The target was the bacterial large ribosomal subunit protein uL10.

Target sequence: MANPKNTASLEELKARFEQAQSTLLTEYRGLSVAETTELRRALGSDVTYSVAKNTMIKLAAREAGIELDESLLTGPTAIAFVNGEAVDAAKAMKDFGKDHKNFVIKGGYMDGATIDAAQVEAIAELDNRETTLAKLAGAMQGSLAKAAGLFNAPASQVARLAAALQEKKEQ

Starting minibinder sequence: SRAARRFFLFNEPQLREVLKKHPDHKAARELYEEIVEIAKDAKTEKDPRVDRNAAARVYLRIQRVAKALSQ

Backbone model:
């Protein structure tokens, strides 16, 4: 019989998926009660952190209309159901993982799609408006400028955009 | 903010061209709409707190568009 304290029912999981604005998935292994309490405290009251069997996570997510990438559902899984700011939850998990090698971020679900662990860690770094705009500009610089260049824009527009972003956003 | 205005001015026309070529691309449309919202907020200078979840959404949407266009 599974430990009732650590296993959420299918209906409970479905409701949590339906309510949460985003979810983060972790590999959970060998954390003590004290360590788990520390993590829950760091995640805060806007996050519900649940251990569940992968087959139940899969079924509950589907019933809630969420298309999880099932490749994330390997090994022991715990889910953070985030009802607040995903940046804060991601940062708390990243910081916790620095001190706990058994704790691994696997990915999550946000904005209607599965996200991978690298994306969760990048989201954890979004800490202010100027840093956020710099990251957005950097992410678009190669991809959208390349797409525009392939269709109509000359390569010099890419160079000017890169120079403008590098030169001085502080001004 | 000046960075946000600069970001919008350089990227909005390029994204419009992408949407002309791929008009049914949901991620590109959603990215365009979010960039417009960010430009509105930067123009008003009123609420820096609104940006972190929106910033995460834009970051993810940029990656989806970039992935689709690289294929």
């Amino acid at each position: 019989m599974a430990n009732p304290k650590n296993t959420a029912s299918l209906e409970e999981l479905k409701a949590r998926f339906e309510q949460a604005q985003s979810t983060l998935l972790t590999e959970y292994r060998g954390l003590s009660v004290a360590e788990t309490t520390e993590l829950r405290r760091a995640l805060g009251s806007d996050v519900t952190y649940s251990v569940a069997k992968n087959t139940m996570i899969k079924l509950a997510a589907r019933e809630a209309g969420i298309e999880l990438d099932e490749s994330l559902l390997t090994g022991p899984t715990a889910i953070a159901f985030v009802n607040g700011e995903a940046v804060d939850a991601a940062k708390a998990m990243k910081d916790f993982g620095k001190d706990h090698k058994n704790f691994v971020i696997k990915g999550g679900y946000m904005d209607g799609a599965t996200i991978d662990a690298a994306q969760v860690e990048a989201i954890a770094e979004l800490d202010n408006r100027e840093t956020t705009l710099a990251k957005l500009a950097g992410a678009m610089q190669g991809s959208l400028a390349k797409a525009a260049g392939l269709f109509n824009a000359p390569a010099s527009q890419v160079a000017r955009l890169a120079a403008a972003l590098q030169e001085k956003k502080e001004q | 903010s000046r960075a946000a205005r600069r970001f919008f001015l350089f990227n909005e026309p390029q994204l419009r061209e992408v949407l002309k070529k791929h008009p049914d691309h949901k991620a590109a449309r959603e990215l365009y709409e979010e960039i417009v919202e960010i430009a509105k907020d930067a123009k008003t200078e009123k609420d820096p707190r609104v940006d972190r979840n929106a910033a995460a959404r834009v970051y993810l949407r940029i990656q989806r568009v970039a992935k689709a266009l690289s294929q």

All structures here were computed rather than measured, and every statement about binding is a prediction drawn from a modeled interface.

## Round 1: positions 47, 60 and 62

The first substitutions were D to E at position 47, in a binder loop, and L to R at position 60 and I to R at position 62, in helix 3. They were predicted to be harmful, and the variant could not be placed reliably on the target. Binder L60 had rested against target M110, I115, Q119 and I123, and I62 against target L136 and M140, while D47 had no lasting contact. Charged arginines probably suited these largely nonpolar surfaces poorly. The starting design remained the current lead.

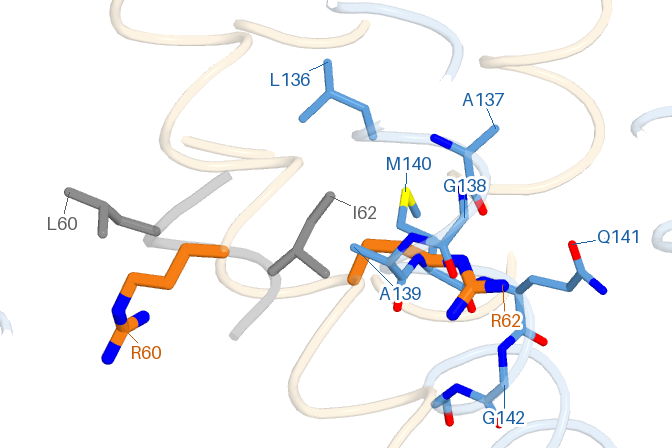
L to R at position 60 and I to R at position 62, overlaid on the earlier pose near target L136 and M140, with old side chains gray, new ones orange and target residues blue. Here and below, any dashes link polar atoms that lie close in one sampled model; the text counts only contacts that most of the models share.

## Round 2: positions 10 and 64

F to L at position 10, in helix 1, together with R to F at position 64, in helix 3, was expected to hurt. No dependable pose emerged, and the pair was dropped. Binder F10 had no consistent partner, but R64 had formed a salt bridge with target D111 and hydrogen bonds to the backbone of M110 and D111. Phenylalanine can supply neither interaction, making it the likelier cause.

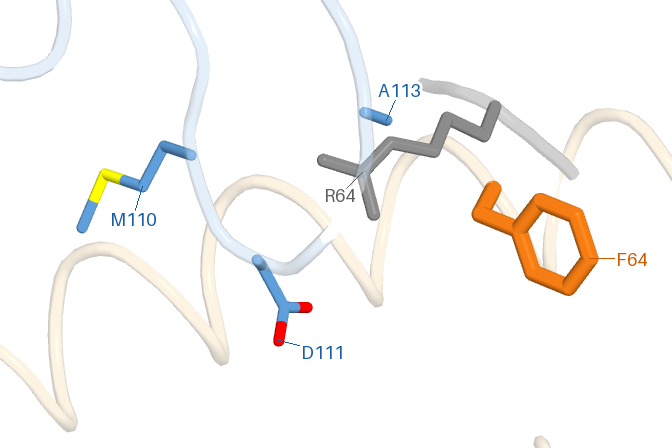
R to F at position 64, with target M110, D111 and A113.

## Round 3: positions 61 and 62

Helix 3 received R to Y at position 61 and I to W at position 62. The combination was predicted to be harmful, left the binding mode uncertain and was not kept. Tyrosine lacked the charge that had paired binder R61 with target D111, and tryptophan may have been too bulky for the space beside target L136 and M140.

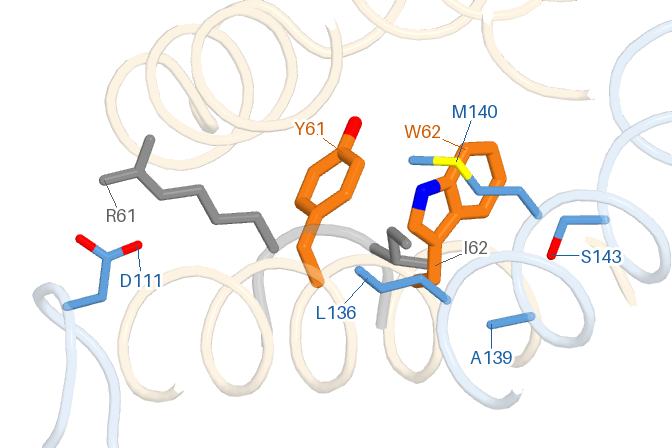
R to Y at position 61 and I to W at position 62, with target D111, L136 and M140.

## Round 4: positions 11, 15 and 17

In helix 1, N to A at position 11, L to M at position 15 and E to A at position 17 were together expected to help. Binder A11 kept the asparagine's contact with target M140, and M15 lay against M140 where leucine had met L144. Binder A17 reached target L150, whereas glutamate had only grazed N152. Elsewhere, binder F10 gained target A137, and K21 and H22 gained hydrogen bonds to the target backbone, though S1 lost its bond to target E130. A less polar helix face plausibly suited this hydrophobic stretch, and the variant became the current lead.

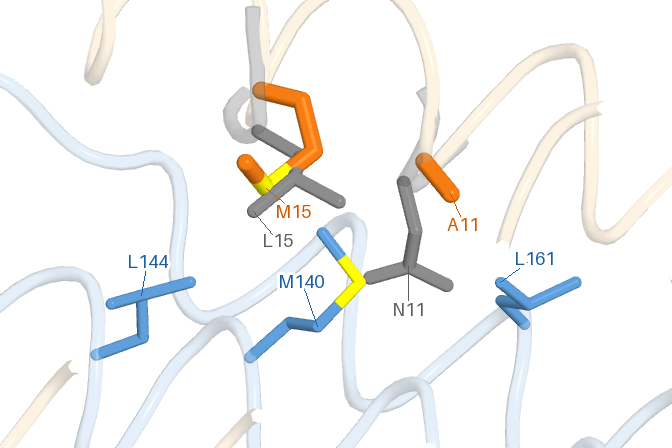
N to A at position 11 and L to M at position 15, with target M140 and L144.

## Round 5: positions 13 and 24

Next came P to K at position 13, in helix 1, and D to K at position 24, in a loop. These were predicted to be very helpful, although neither position held a stable contact before or after. The binder shifted, forming a salt bridge from R6 to target E130, a contact from Q14 to target Q141 and a backbone hydrogen bond from P48 to target N128. Binder A11, M15 and A17 lost their packing from the previous round. Removing a proline may have regularized the helix, or the added positive charge may have mattered, but the contacts did not settle this. Both lysines were carried forward.

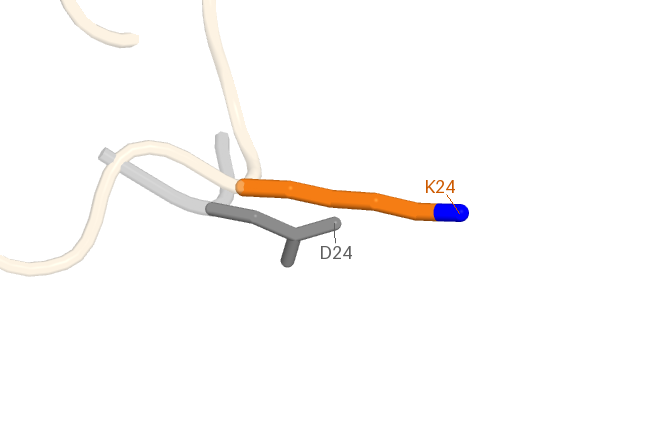
D to K at position 24, with no target residue near enough to draw.

## Round 6: positions 34 and 51

The pairing of E to F at position 34, in helix 2, with D to L at position 51, in helix 3, was expected to hurt. Binder position 34 stayed out of the interface, and position 51 only brushed target N128 with either side chain. Binder R52 lost its salt bridge to target E85, while R57 gained one to target D111. These indirect changes offered no clear explanation, and the current lead stood.

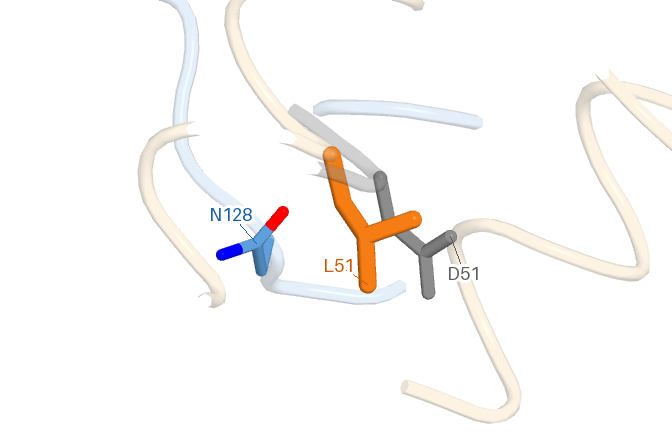
D to L at position 51, with target N128.

## Round 7: positions 14 and 57

Q to T at position 14, in helix 1, and R to K at position 57, in helix 3, were predicted to be harmful. Binder Q14 had lain against target Q141, whereas threonine merely skimmed Q141, L144 and L150. Binder K57 met target D111 more fully than arginine had, and H22 and L69 gained target A148. The shorter reach of threonine, which also favors helices less, may have outweighed those gains. Neither substitution was retained.

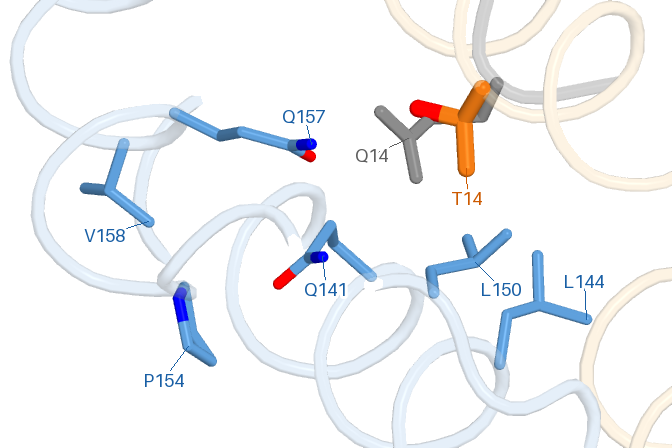
Q to T at position 14, with target Q141, L144 and L150.

## Round 8: positions 7 and 64

This round combined F to K at position 7, in helix 1, with R to M at position 64, and was expected to hurt. Binder F7 had covered target L133, L136, A137 and M140, but lysine only grazed A137. Methionine kept none of the contacts of R64 with target D111 and A113. The pose moved, and binder F8 took over target L133 and L136. That apparently could not replace both a hydrophobic anchor and a charge pair, and the variant was set aside.

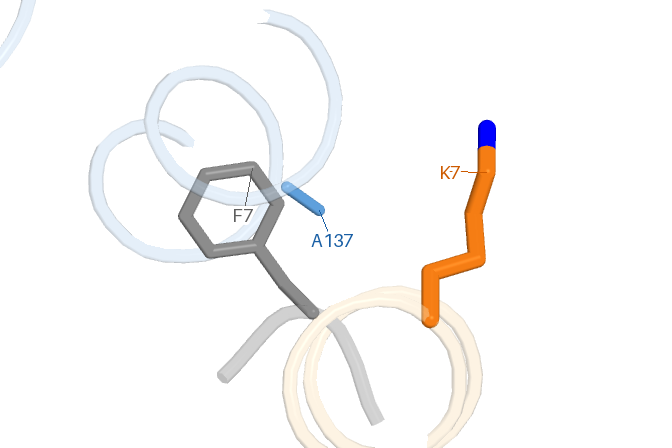
F to K at position 7, with target A137 and the old binder overlaid on the new pose.

## Round 9: positions 4 and 56

A to L at position 4, in helix 1, and A to F at position 56, in helix 3, were predicted to be very harmful. Binder L4 pressed more firmly on target N128 and L133, and F56 extended from target I123 to M110, Q119, A122 and L126. However, binder P48 lost its hydrogen bond to target N128, R52 its salt bridge to target D88, and A55 its contact with target L126. The added bulk may have displaced its neighbors, so both alanines stayed.

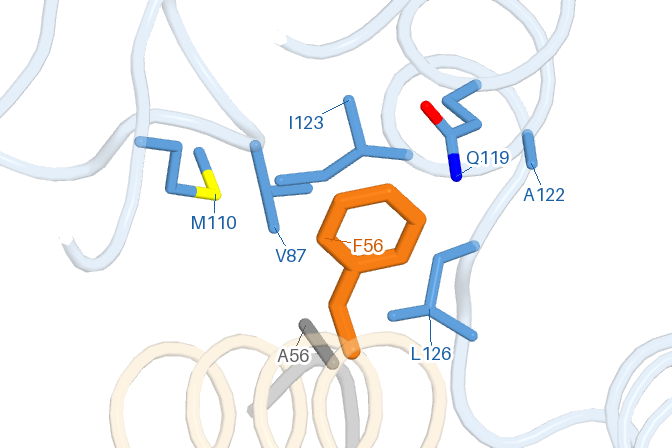
A to F at position 56, with target M110, Q119, A122, I123 and L126.

## Round 10: positions 52 and 60

Within helix 3, R to F at position 52 and L to Y at position 60 were expected to hurt badly. The variant found no trustworthy pose and was discarded. Binder R52 had bridged target E85 and D88 while lying along V87 and L126, and phenylalanine could imitate only the nonpolar part of that role. Tyrosine may also have crowded target M110, I115 and Q119, where binder L60 had fitted.

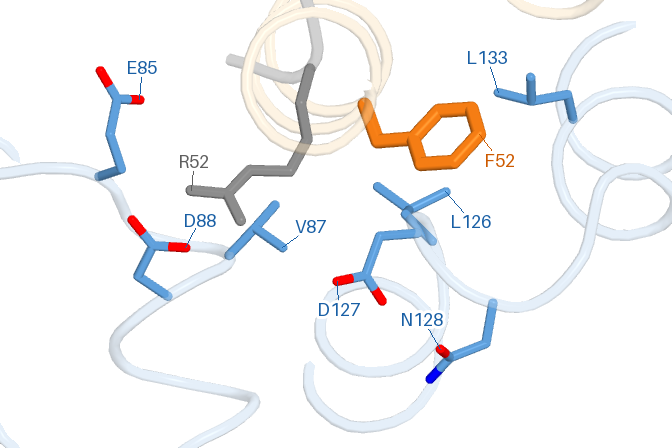
R to F at position 52, with target E85, V87, D88 and L126.

## Round 11: positions 7 and 59

The substitutions F to R at position 7 and Y to M at position 59, in helix 3, were predicted to be strongly harmful. Of the target patch under binder F7, arginine retained only A137. Binder M59 kept target A122 and L136 and added L126 and K135, but gave up Q119, I123 and M140. The binder shifted, again bringing its F8 onto target L133 and L136. The broad aromatic rings probably covered this surface better, and the current lead kept them.

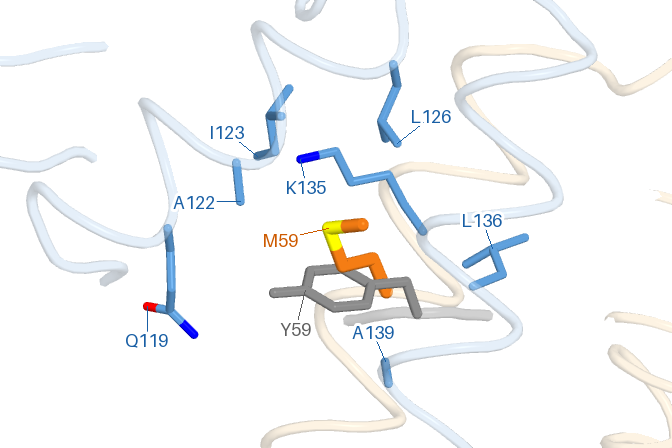
Y to M at position 59, with target A122, I123, L126 and L136.

## Round 12: positions 10 and 51

F to K at position 10, combined with D to L at position 51, was expected to help. Binder F10 had sat against target A137 and Q141, while lysine only skimmed A134 and A137. Binder Q14 gained a hydrogen bond to the backbone of target A137 and a contact with M140, perhaps using room vacated by the ring. Binder L51 still only brushed target N128, and A55 lost target L126. The same leucine had appeared in the unfavorable round 6, so its own contribution remained unclear. Both substitutions entered the current lead.

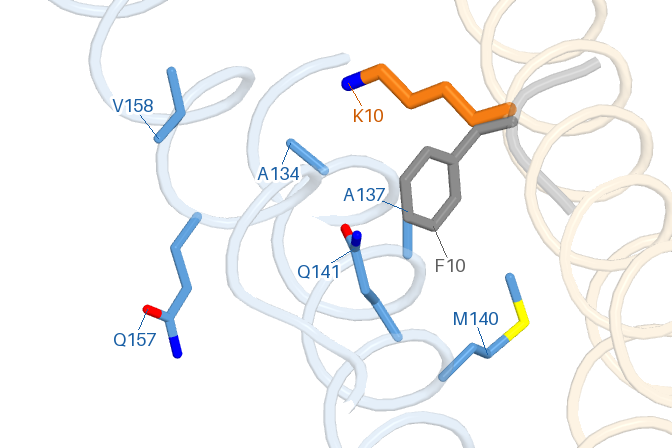
F to K at position 10, with target A134, A137, M140 and Q141.

## Round 13: positions 11 and 56

With A to V at position 11 and A to L at position 56, the design was expected to be hurt considerably. Binder V11, like alanine, hardly reached target M140. Binder L56 settled against target I123, which alanine had only grazed, and A55 regained target L126. Yet binder Q14 lost target M140 and L60 lost target I115. As in round 9, enlarging small residues seemed to disturb packing nearby, and the pair was rejected.

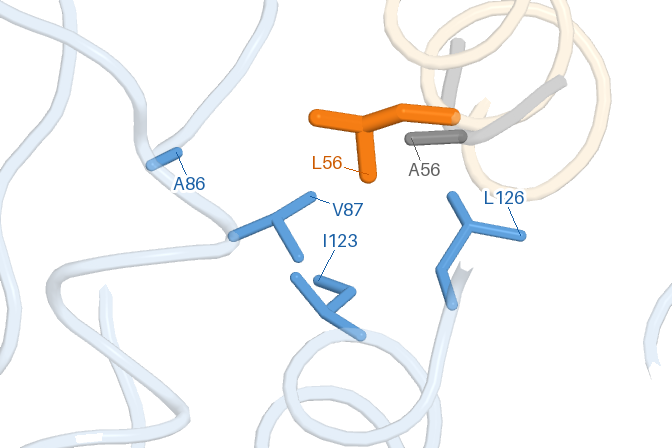
A to L at position 56, with target V87, I123 and L126.

## Round 14: positions 7, 15 and 66

F to L at position 7, M to E at position 15 and A to S at position 66, in helix 3, were predicted to be very harmful. The complex could not be modeled with confidence, and none was kept. Leucine offered less surface than binder F7 for the patch around target L136. Glutamate put a charge near target L144, which M15 had lightly touched, and serine added polarity where A66 had met target S143 and L144. Any of these could have contributed.

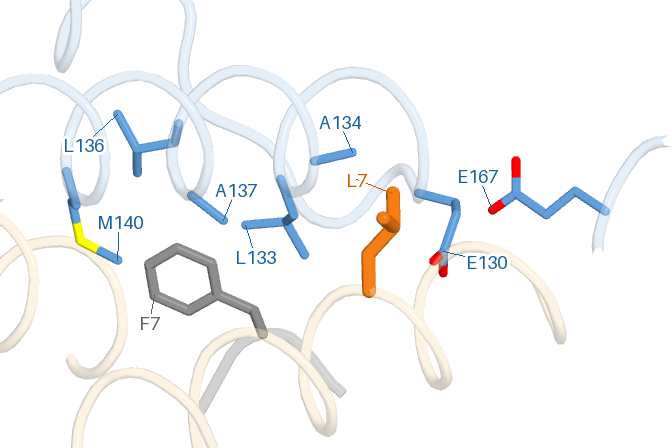
F to L at position 7, overlaid on the earlier pose, with target L133, L136, A137 and M140.

## Round 15: positions 34 and 36

Helix 2 received E to F at position 34 and V to I at position 36, which were expected to hurt severely. Neither position engaged the target before or after. Even so, binder Y59 lost target Q119 and I123, and R61 lost its salt bridge to target D111, while M15 and N53 gained contacts. An effect through the binder's own fold was possible but not established. The current lead was unchanged.

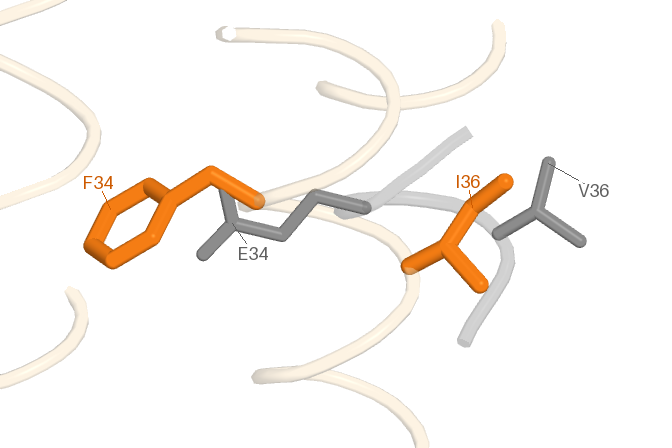
E to F at position 34 and V to I at position 36, with no target residue near enough to draw.

## Round 16: positions 56, 57 and 61

A to F at position 56, R to N at position 57 and R to T at position 61 were predicted to be highly harmful. No convincing pose was obtained, and the set was dropped. Binder R57 and R61 had both touched target D111, the latter through a salt bridge. Their short, neutral replacements probably served that acid poorly, while phenylalanine again put bulk beside target I123.

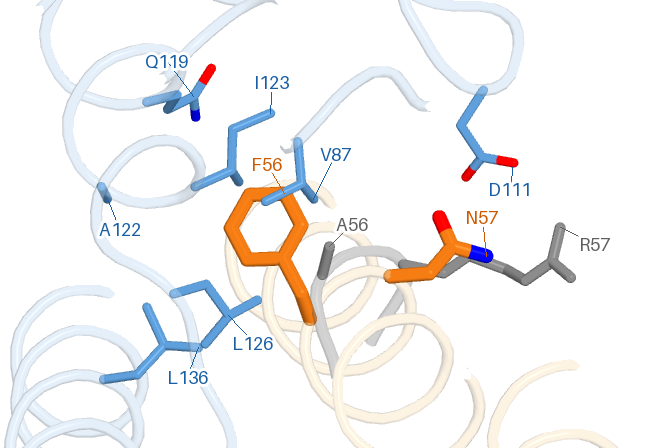
A to F at position 56 and R to N at position 57, overlaid on the earlier pose, with target D111, I123 and L126.

## Round 17: positions 51 and 64

L to F at position 51 and R to T at position 64 were expected to hurt greatly. Binder F51 reached target R129 and T132, where leucine had only brushed N128, but T64 lost the arginine's hold on target D111 and A113. The pose shifted, and the salt bridge from binder R6 to target E130 disappeared. New nonpolar contact apparently did not repay the lost polar interactions, and the current lead was retained.

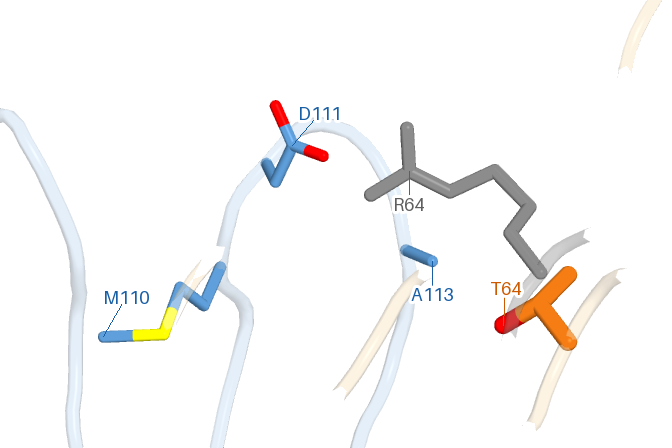
R to T at position 64, with target M110, D111 and A113.

## What the target favored

The best design came from round 12 and carried the substitutions of rounds 4, 5 and 12. It was predicted to bind far better than the start, with a confidently modeled interface.

Final sequence: SRAARRFFLKAEKQMRAVLKKHPKHKAARELYEEIVEIAKDAKTEKDPRVLRNAAARVYLRIQRVAKALSQ

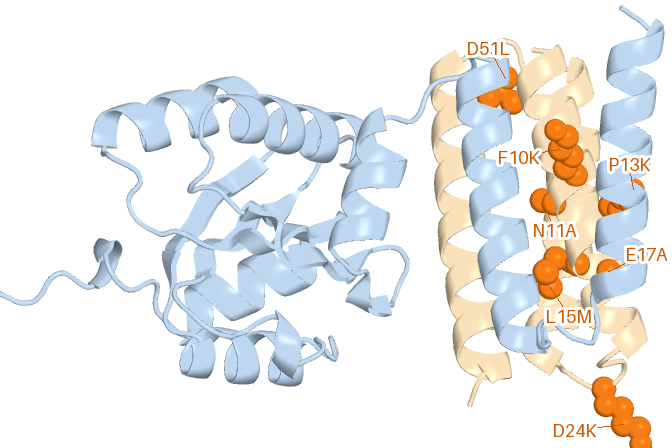
The final complex, with the target pale blue, the binder pale orange and side chains that differ from the start as orange spheres.

The predictions favored a hydrophobic center built from binder helices 1 and 3. Aromatic F7 and Y59 covered the surface around target L136 and M140, with medium-sized aliphatic residues alongside: L60 against target M110 and I115, and I62 against target M140 and L144. Binder Q14 supplied a long polar side chain that bonded to the backbone of target A137, and small residues seemed to suit positions 56 and 66.

Around that center, the models favored arginines facing the target's acids: binder R6 at E130, R52 at E85 and D88, and R61 and R64 at D111. They disfavored variants that put charge or extra bulk into the hydrophobic center, replaced F7, enlarged A56, removed R52, R61 or R64, or placed phenylalanine at position 34. Lysines at positions 10, 13 and 24 accompanied predicted gains despite little or no target contact. Because substitutions always came in groups, each of these single-position preferences remained an inference.